The target was a carboxymuconolactone decarboxylase-like domain-containing protein from Bacillota.

Target sequence: MSYIDERKENGEMNKELVKSAPEIMKAFGDLHAEYTKESATTLVEKEMVALGISITIKCIPCMLAHITSFKKAGGTREQLVDVIKTCILMNGGPGTAYGAKALKMYDELD

Starting antibody Fv, with heavy chain (HC) and light chain (LC) each numbered sequentially: VH: EVQLVESGAEVKKPGASVKVSCKASGYDIDDDDMTWVRQAPGQGLEWMGWIKTYDGLMNYAQRLQGRVTMTTDTSTSTAYMELRSLRSDDTAVYYCARIIARIKGKNTNAFDPWGQGTLVTVSS VL: DIQMTQSPSSLSASVGDRVTITCRASQSVYKKLNWYQQKPGKAPKLLISAASVLLSGVPSRFSGSGSGTDFTLTISSLQPDDFATYYCQQSYSSPYTFGQGTKLEIK

Modelled complex:
Amino acid sequence: MSYIDERKENGEMNKELVKSAPEIMKAFGDLHAEYTKESATTLVEKEMVALGISITIKCIPCMLAHITSFKKAGGTREQLVDVIKTCILMNGGPGTAYGAKALKMYDELD
Amino acid sequence: EVQLVESGAEVKKPGASVKVSCKASGYDIDDDDMTWVRQAPGQGLEWMGWIKTYDGLMNYAQRLQGRVTMTTDTSTSTAYMELRSLRSDDTAVYYCARIIARIKGKNTNAFDPWGQGTLVTVSS
Amino acid sequence: DIQMTQSPSSLSASVGDRVTITCRASQSVYKKLNWYQQKPGKAPKLLISAASVLLSGVPSRFSGSGSGTDFTLTISSLQPDDFATYYCQQSYSSPYTFGQGTKLEIK
Repeated sequence: MSYIDERKENGEMNKELVKSAPEIMKAFGDLHAEYTKESATTLVEKEMVALGISITIKCIPCMLAHITSFKKAGGTREQLVDVIKTCILMNGGPGTAYGAKALKMYDELD
Repeated sequence: EVQLVESGAEVKKPGASVKVSCKASGYDIDDDDMTWVRQAPGQGLEWMGWIKTYDGLMNYAQRLQGRVTMTTDTSTSTAYMELRSLRSDDTAVYYCARIIARIKGKNTNAFDPWGQGTLVTVSS
Repeated sequence: DIQMTQSPSSLSASVGDRVTITCRASQSVYKKLNWYQQKPGKAPKLLISAASVLLSGVPSRFSGSGSGTDFTLTISSLQPDDFATYYCQQSYSSPYTFGQGTKLEIK
């Protein structure tokens, strides 16, 4: 199963969560809206931090979502490689394993 | 060509609900977020909210909290907006629009294209 | 919520005139400011994004400028097709609020 397919499946599962817990998911949407505001960091920089966290906690669904947002914001493959370097410095082996997955996601997802 | 085609005009009584559909073509509906905007007769544009079409995460205008629900159905490439507990001041044309994150390398979140609009008339 | 205030509310002008419409935000929206044109019975049409970026197919007589709180839309030489209502809209933070509109009428 490709990362394209996996991202679509995760999105559909999340829609069921929204139906089941609408108030908390609306609050999470409001949090997301606040996160994307212009601030001291650009949206690309914010997504680089989110990717560093997602790789570190080994959250594949988070990585798929944030790779998507990162690319939409204009994030480059070279910037992602730099995020992965930080993950390797801080996490060692898991940083390489999940960093490699993130790179594949970047190359595979639009 | 990217197009958004909305459902037909509706006449409702106060207290009823309305559900407007917005069918997308020319792009994958999961690729860009959707917004809804309404316009009362002779009035300006009022933003209602957005929905992230791939996972259903949403953000609604405070004025409409508790009365509005936005959803998507990826299999039919269709977005929906439901407004409940209708009042006469909900009479308006309801537009869907695609949110484009970037235009010519600039992050913008502009609305393009728009649906043709759906007139909802609430009368007793 | 960020309030968007347009000036003037309405304006009469002749073909060939230079027209300026202003938009003021209640707090900085940086360059996250879009302009729309709406003709009666029609959906709005995006003209300018990110304060100054013209969409493909929009005539070069349209221009936008500004950042922070003060923005302008300029039509350098008004044409018959330009008589419409114009809206600014900030896209910096949700809710993505609109100005109240400026109706541009033929003199």

All structures were predicted, and all binding outcomes were computed from their interfaces rather than measured.

After substitution of F to L at HC position 111 and K to R at LC position 32, the binder was predicted to hold the target about as tightly as the reference, initially the starting design. Neither residue at HC 111, in CDR-H3, made steady target contact. In CDR-L1, LC R32 preserved the positive charge and the salt bridge to target E38, and added packing against it. Neither substitution was kept.

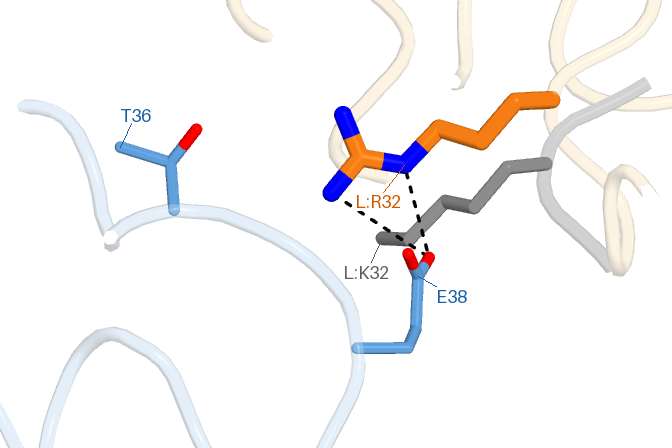
LC K32R near target T36 and E38, with the old side chain in gray, the new one in orange and target residues in blue. Only one of the repeated predictions is pictured each time, with dashes for its possible hydrogen bonds; only those that persist from model to model count as bonds in the text.

There was reason to expect that D to T at HC position 31, in CDR-H1, made binding neither stronger nor weaker. Both residues hydrogen-bonded to target K72 through their backbone, suggesting that the negative charge was dispensable here. The reference was unchanged.

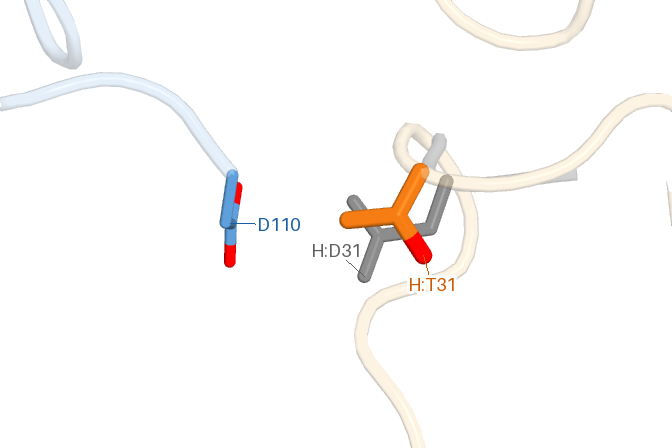
HC D31T, shown with target D110.

The variant with L to G at HC position 57 performed far worse than the reference in the prediction. In CDR-H2, HC L57 had rested against F28, G29 and H32 on a target helix. The variant could not be placed with confidence, but removing the side chain plausibly cost important hydrophobic packing. Leucine was retained.

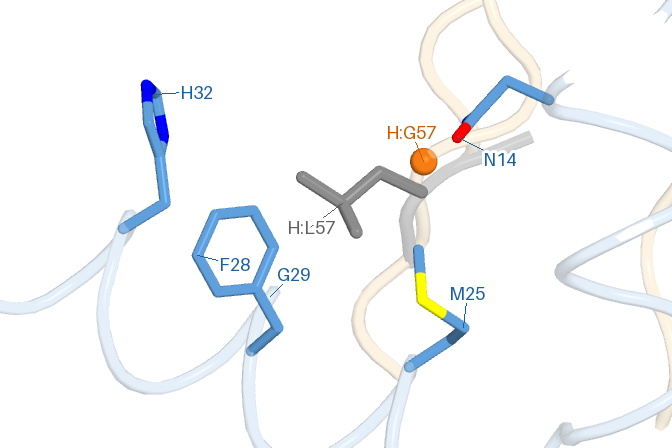
HC L57G among target N14, M25, F28, G29 and H32.

Our model estimated that D to N at HC position 30, together with N to V at HC position 59, diminished binding. HC D30 had lain near the like-charged target E12, while HC N59, in CDR-H2, had hydrogen-bonded to target D30 and contacted target A33. A valine side chain cannot form that bond, but no reliable pose emerged and the two effects could not be separated. Both substitutions were dropped.

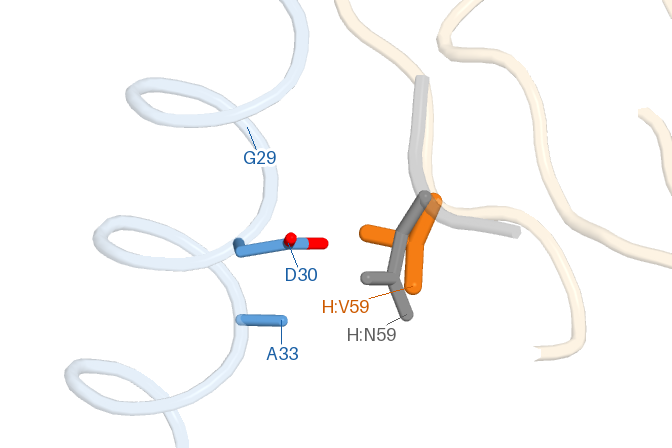
HC N59V beside target G29, D30 and A33.

After S to I at LC position 93, in CDR-L3, the binder was predicted to hold the target far more loosely than the reference. LC S93 had lain against K37 in a target loop. The variant's binding mode was uncertain, though a branched, nonpolar side chain may have suited this charged loop poorly. It was discarded.

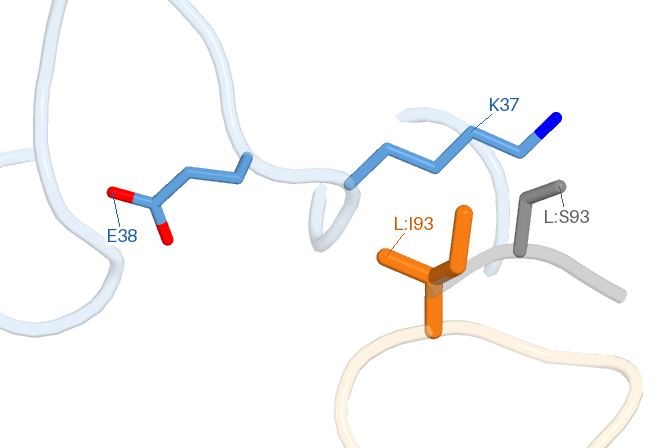
LC S93I beside target K37 and E38.

There was reason to expect that D to G at HC position 32, in CDR-H1, made binding weaker. HC D32 had only grazed target K72, and the variant gave no dependable pose, so the contacts did not explain the result. Glycine may have made the loop too flexible, and it was not adopted.

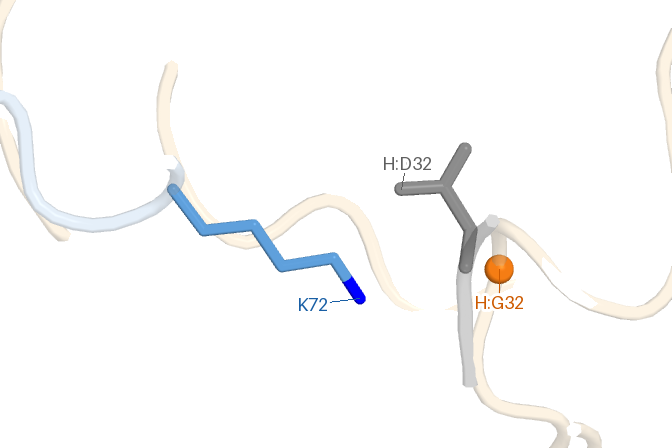
HC D32G near target K72.

The variant with N to W at HC position 107, in CDR-H3, was predicted to perform worse than the reference. HC N107 had made only marginal contact with target K72 and A73. The much larger tryptophan may have been hard to accommodate, although no trustworthy pose was available to show this. Asparagine stayed.

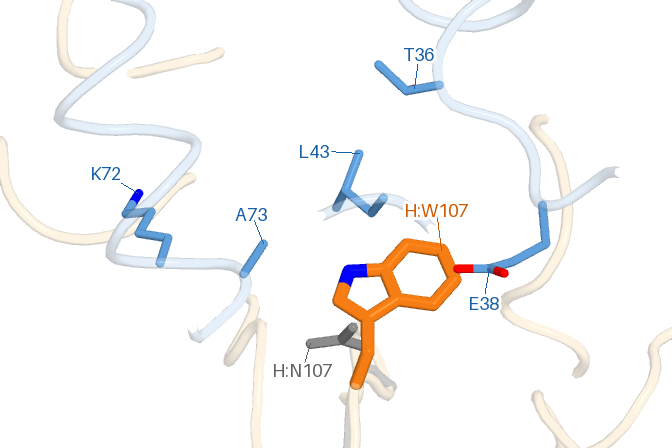
HC N107W among target T36, E38, L43, K72 and A73.

Our model estimated that Y to K at LC position 30, together with S to E at LC position 93, boosted binding. In CDR-L1, LC K30 replaced the tyrosine's packing against target E38 with a salt bridge. LC E93 lay against target K37, as serine had, but now offered an opposite charge. LC Y92 lost its hydrogen bond to the target E38 backbone. Charge complementarity with this loop probably helped, though neither substitution could be credited alone. This variant became the reference.

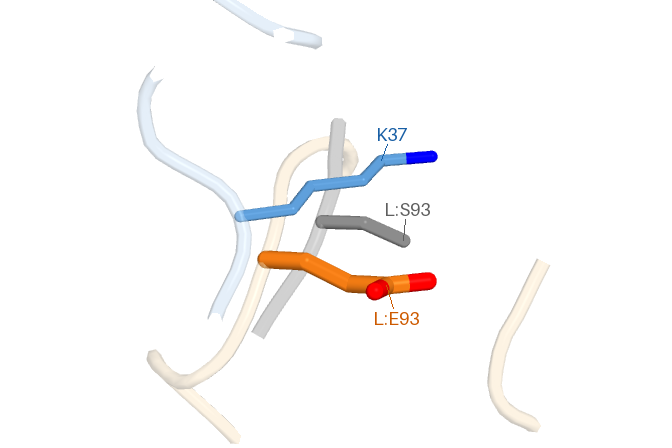
LC S93E beside target K37.

After Y to D at HC position 54, in CDR-H2, the binder was predicted to hold the target more tightly than the reference. HC Y54 had only brushed the surface around target R7 and G11, whereas HC D54 formed a salt bridge with R7. Neighboring HC D55 also paired with that arginine, and HC L57 gained contact with target G29. A short acidic side chain apparently suited this basic site better than a loosely placed ring. The substitution was carried forward into a new reference.

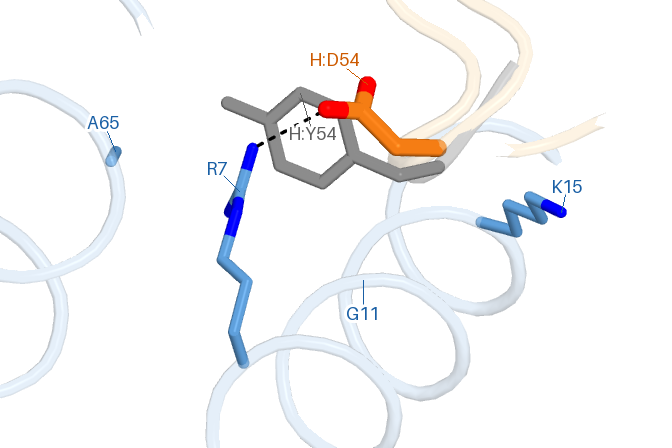
HC Y54D near target R7, G11, K15 and A65.

There was reason to expect that D to Y at HC position 55, combined with L to M at HC position 57, made binding weaker. HC Y55 kept the backbone hydrogen bond to target N14 and spread over N10, G11 and A65, but gave up the salt bridge to R7. HC M57 contacted target M25 and F28 instead of F28, G29 and H32. Either the lost charge pair or the shifted packing could have been responsible, and neither substitution was kept.

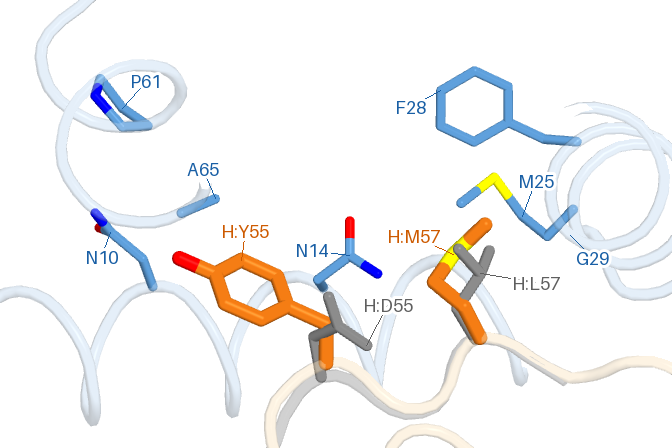
HC D55Y and L57M with target N10, N14, M25, F28, G29 and A65.

The variant with D to G at HC position 31 performed worse than the reference in the prediction. The backbone hydrogen bond to target K72 gave way to a glancing contact. HC D30 also lost a salt bridge it had by then formed with target K8, and HC L57 lost contact with target H32. Since threonine had been tolerated, a side chain here probably helped hold the backbone in position. Aspartate was retained.

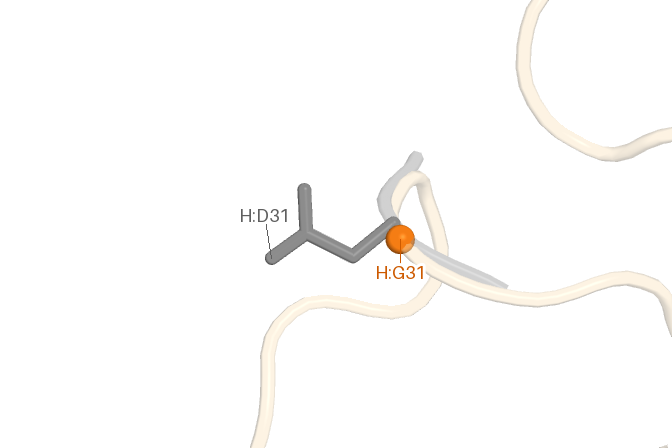
HC D31G, with no target residue close enough to be drawn.

Our model estimated that M to P at HC position 58, in CDR-H2, did not appreciably change binding. Proline lay against target K26 as methionine had, suggesting that this contact did not need a long side chain. HC D30 gained a salt bridge to target K15, while HC D55 lost its bridge to target R7 and HC W50 its contact with target A33. The reference stood.

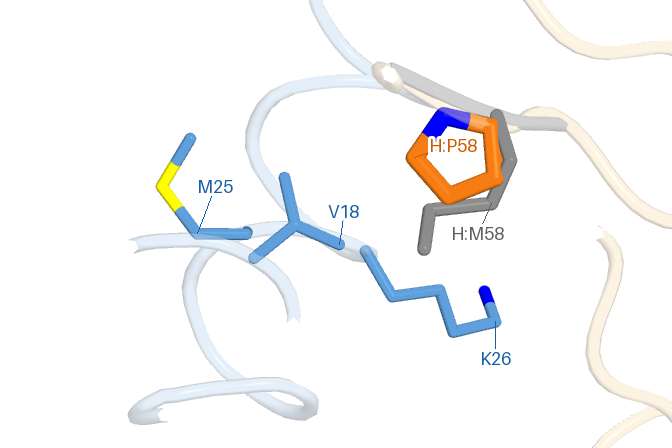
HC M58P near target V18, M25 and K26.

After D to Q at HC position 30, the binder was predicted to hold the target about as tightly as the reference. HC D30 had paired with target K8 while sitting close to the like-charged E12. Neutral HC Q30 gave up both the attraction and the repulsion and hydrogen-bonded to target E12, changes that may have canceled out. It was not carried forward.

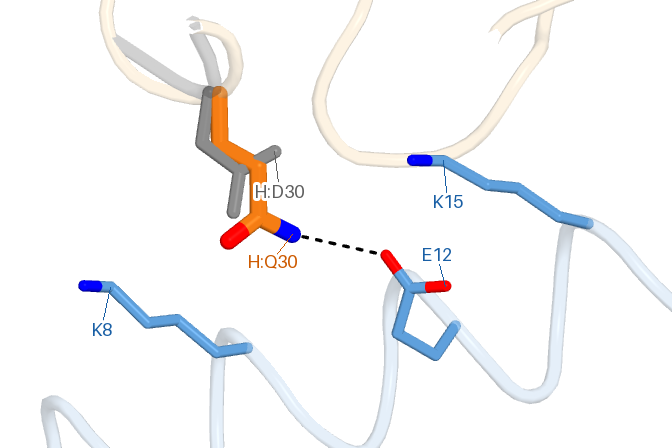
HC D30Q beside target K8, E12 and K15.

There was reason to expect that A to D at HC position 101, in CDR-H3, made binding weaker. Alanine had scarcely reached target K72, and aspartate formed a salt bridge with it. However, adjacent HC R102 lost its packing against target A73 and G74, and HC D55 lost its bridge to target R7. The new charge pair seemed to come at the expense of the surrounding fit, and alanine was kept.

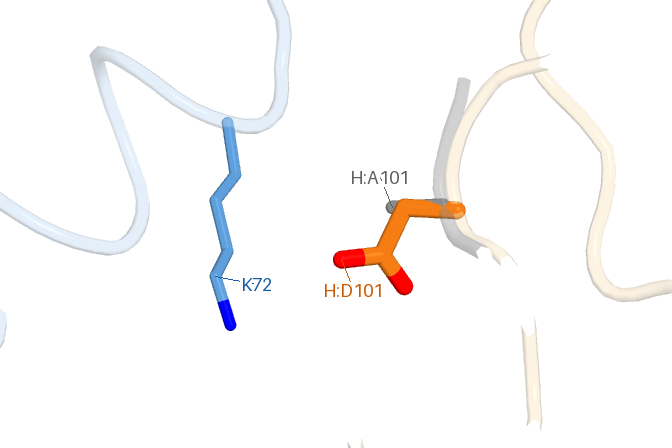
HC A101D beside target K72.

The variant with K to E at HC position 52 and T to D at HC position 53 was predicted to perform far worse than the reference. HC K52 had lightly touched target H32, whereas HC E52 made no steady contact. HC D53 preserved the backbone hydrogen bond to target K15. Although HC D54 gained a salt bridge to target K72, the binder lost contacts from HC D30, W50 and L57 to target K8, A33 and G29, respectively. Crowding more acidic residues beside HC D54 and D55 may have strained CDR-H2. The pair was discarded.

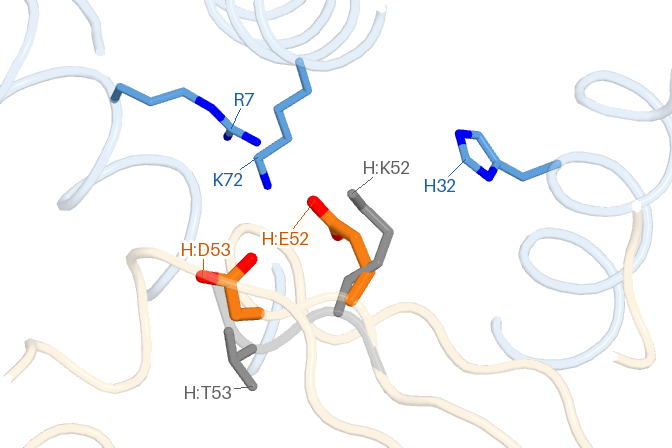
HC K52E and T53D with target R7, H32 and K72.

Our model estimated that D to E at HC position 30 left binding essentially unchanged. The longer side chain remained near target E12 but lost the salt bridge to K8, and framework residue HC T74 lost its hydrogen bond to target K15. As with glutamine, the result suggested that pairing this position with target K8 was not essential. The reference was unchanged.

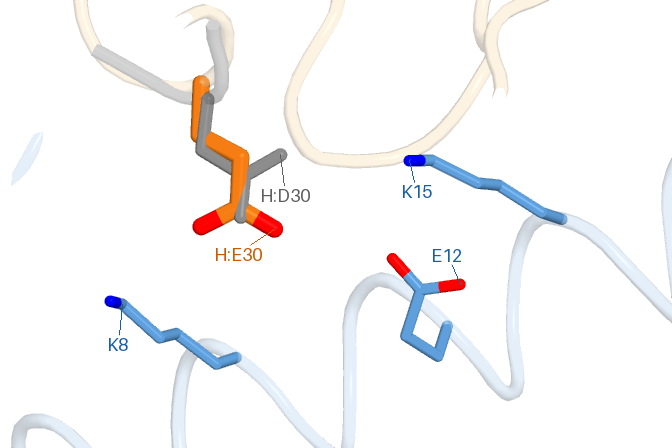
HC D30E beside target K8, E12 and K15.

After Y to Q at LC position 92, in CDR-L3, the binder was predicted to hold the target more tightly than the reference. LC Q92 kept the packing against target E38 and restored a hydrogen bond to its backbone. HC N107 gained packing against target A73, while LC K30 exchanged its salt bridge to target E38 for packing alone. The slimmer, flexible amide probably fitted this loop better than the ring had. The substitution was kept.

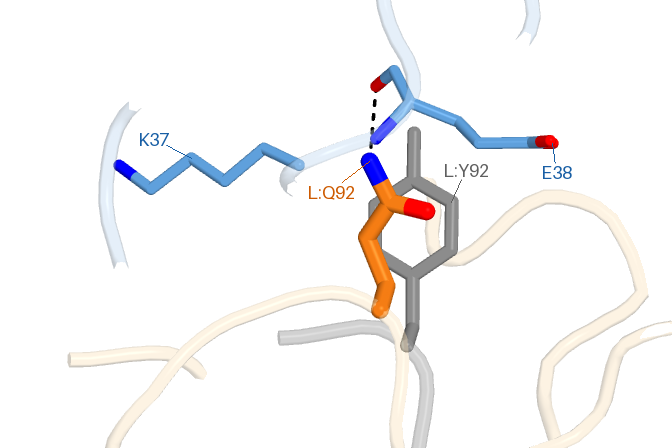
LC Y92Q beside target K37 and E38.

The best design overall combined Y to D at HC position 54 with Y to K, Y to Q and S to E at LC positions 30, 92 and 93. It was predicted to bind far better than the starting design, with moderate confidence in the modeled interface.

Final sequence: VH: EVQLVESGAEVKKPGASVKVSCKASGYDIDDDDMTWVRQAPGQGLEWMGWIKTDDGLMNYAQRLQGRVTMTTDTSTSTAYMELRSLRSDDTAVYYCARIIARIKGKNTNAFDPWGQGTLVTVSS VL: DIQMTQSPSSLSASVGDRVTITCRASQSVKKKLNWYQQKPGKAPKLLISAASVLLSGVPSRFSGSGSGTDFTLTISSLQPDDFATYYCQQSQESPYTFGQGTKLEIK

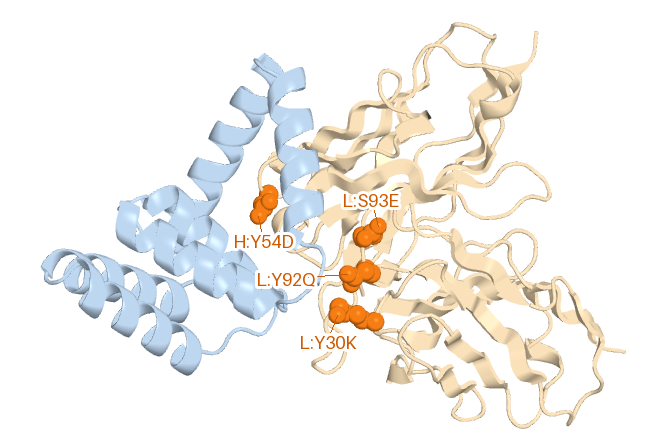
The final complex, with the target in pale blue, the binder in pale orange and side chains that differ from the start as orange spheres.

Overall, the predictions favored a hydrophobic contact supported by well-placed polar groups. HC 57 called for a side chain such as leucine against target F28 and G29, with aspartates at HC 54 and 55 facing target R7. At the target's K37 and E38 loop, the favored arrangement was a basic residue at LC 32, lysine at LC 30, glutamine at LC 92 and glutamate at LC 93, which formed a salt bridge to K37 in the final model. HC N59 bonded to target D30, HC R102 and N107 met the region around target A73, and framework residues HC T72 and T74 bonded to target K15, though their individual contributions remained uncertain. HC 30 and 58 tolerated some variation.

The predictions argued against glycine at HC 31, 32 or 57, isoleucine at LC 93, tryptophan at HC 107 and the paired changes to tyrosine and methionine at HC 55 and 57. They also disfavored added acids at HC 101 or at HC 52 and 53 together, where new salt bridges came with lost packing elsewhere.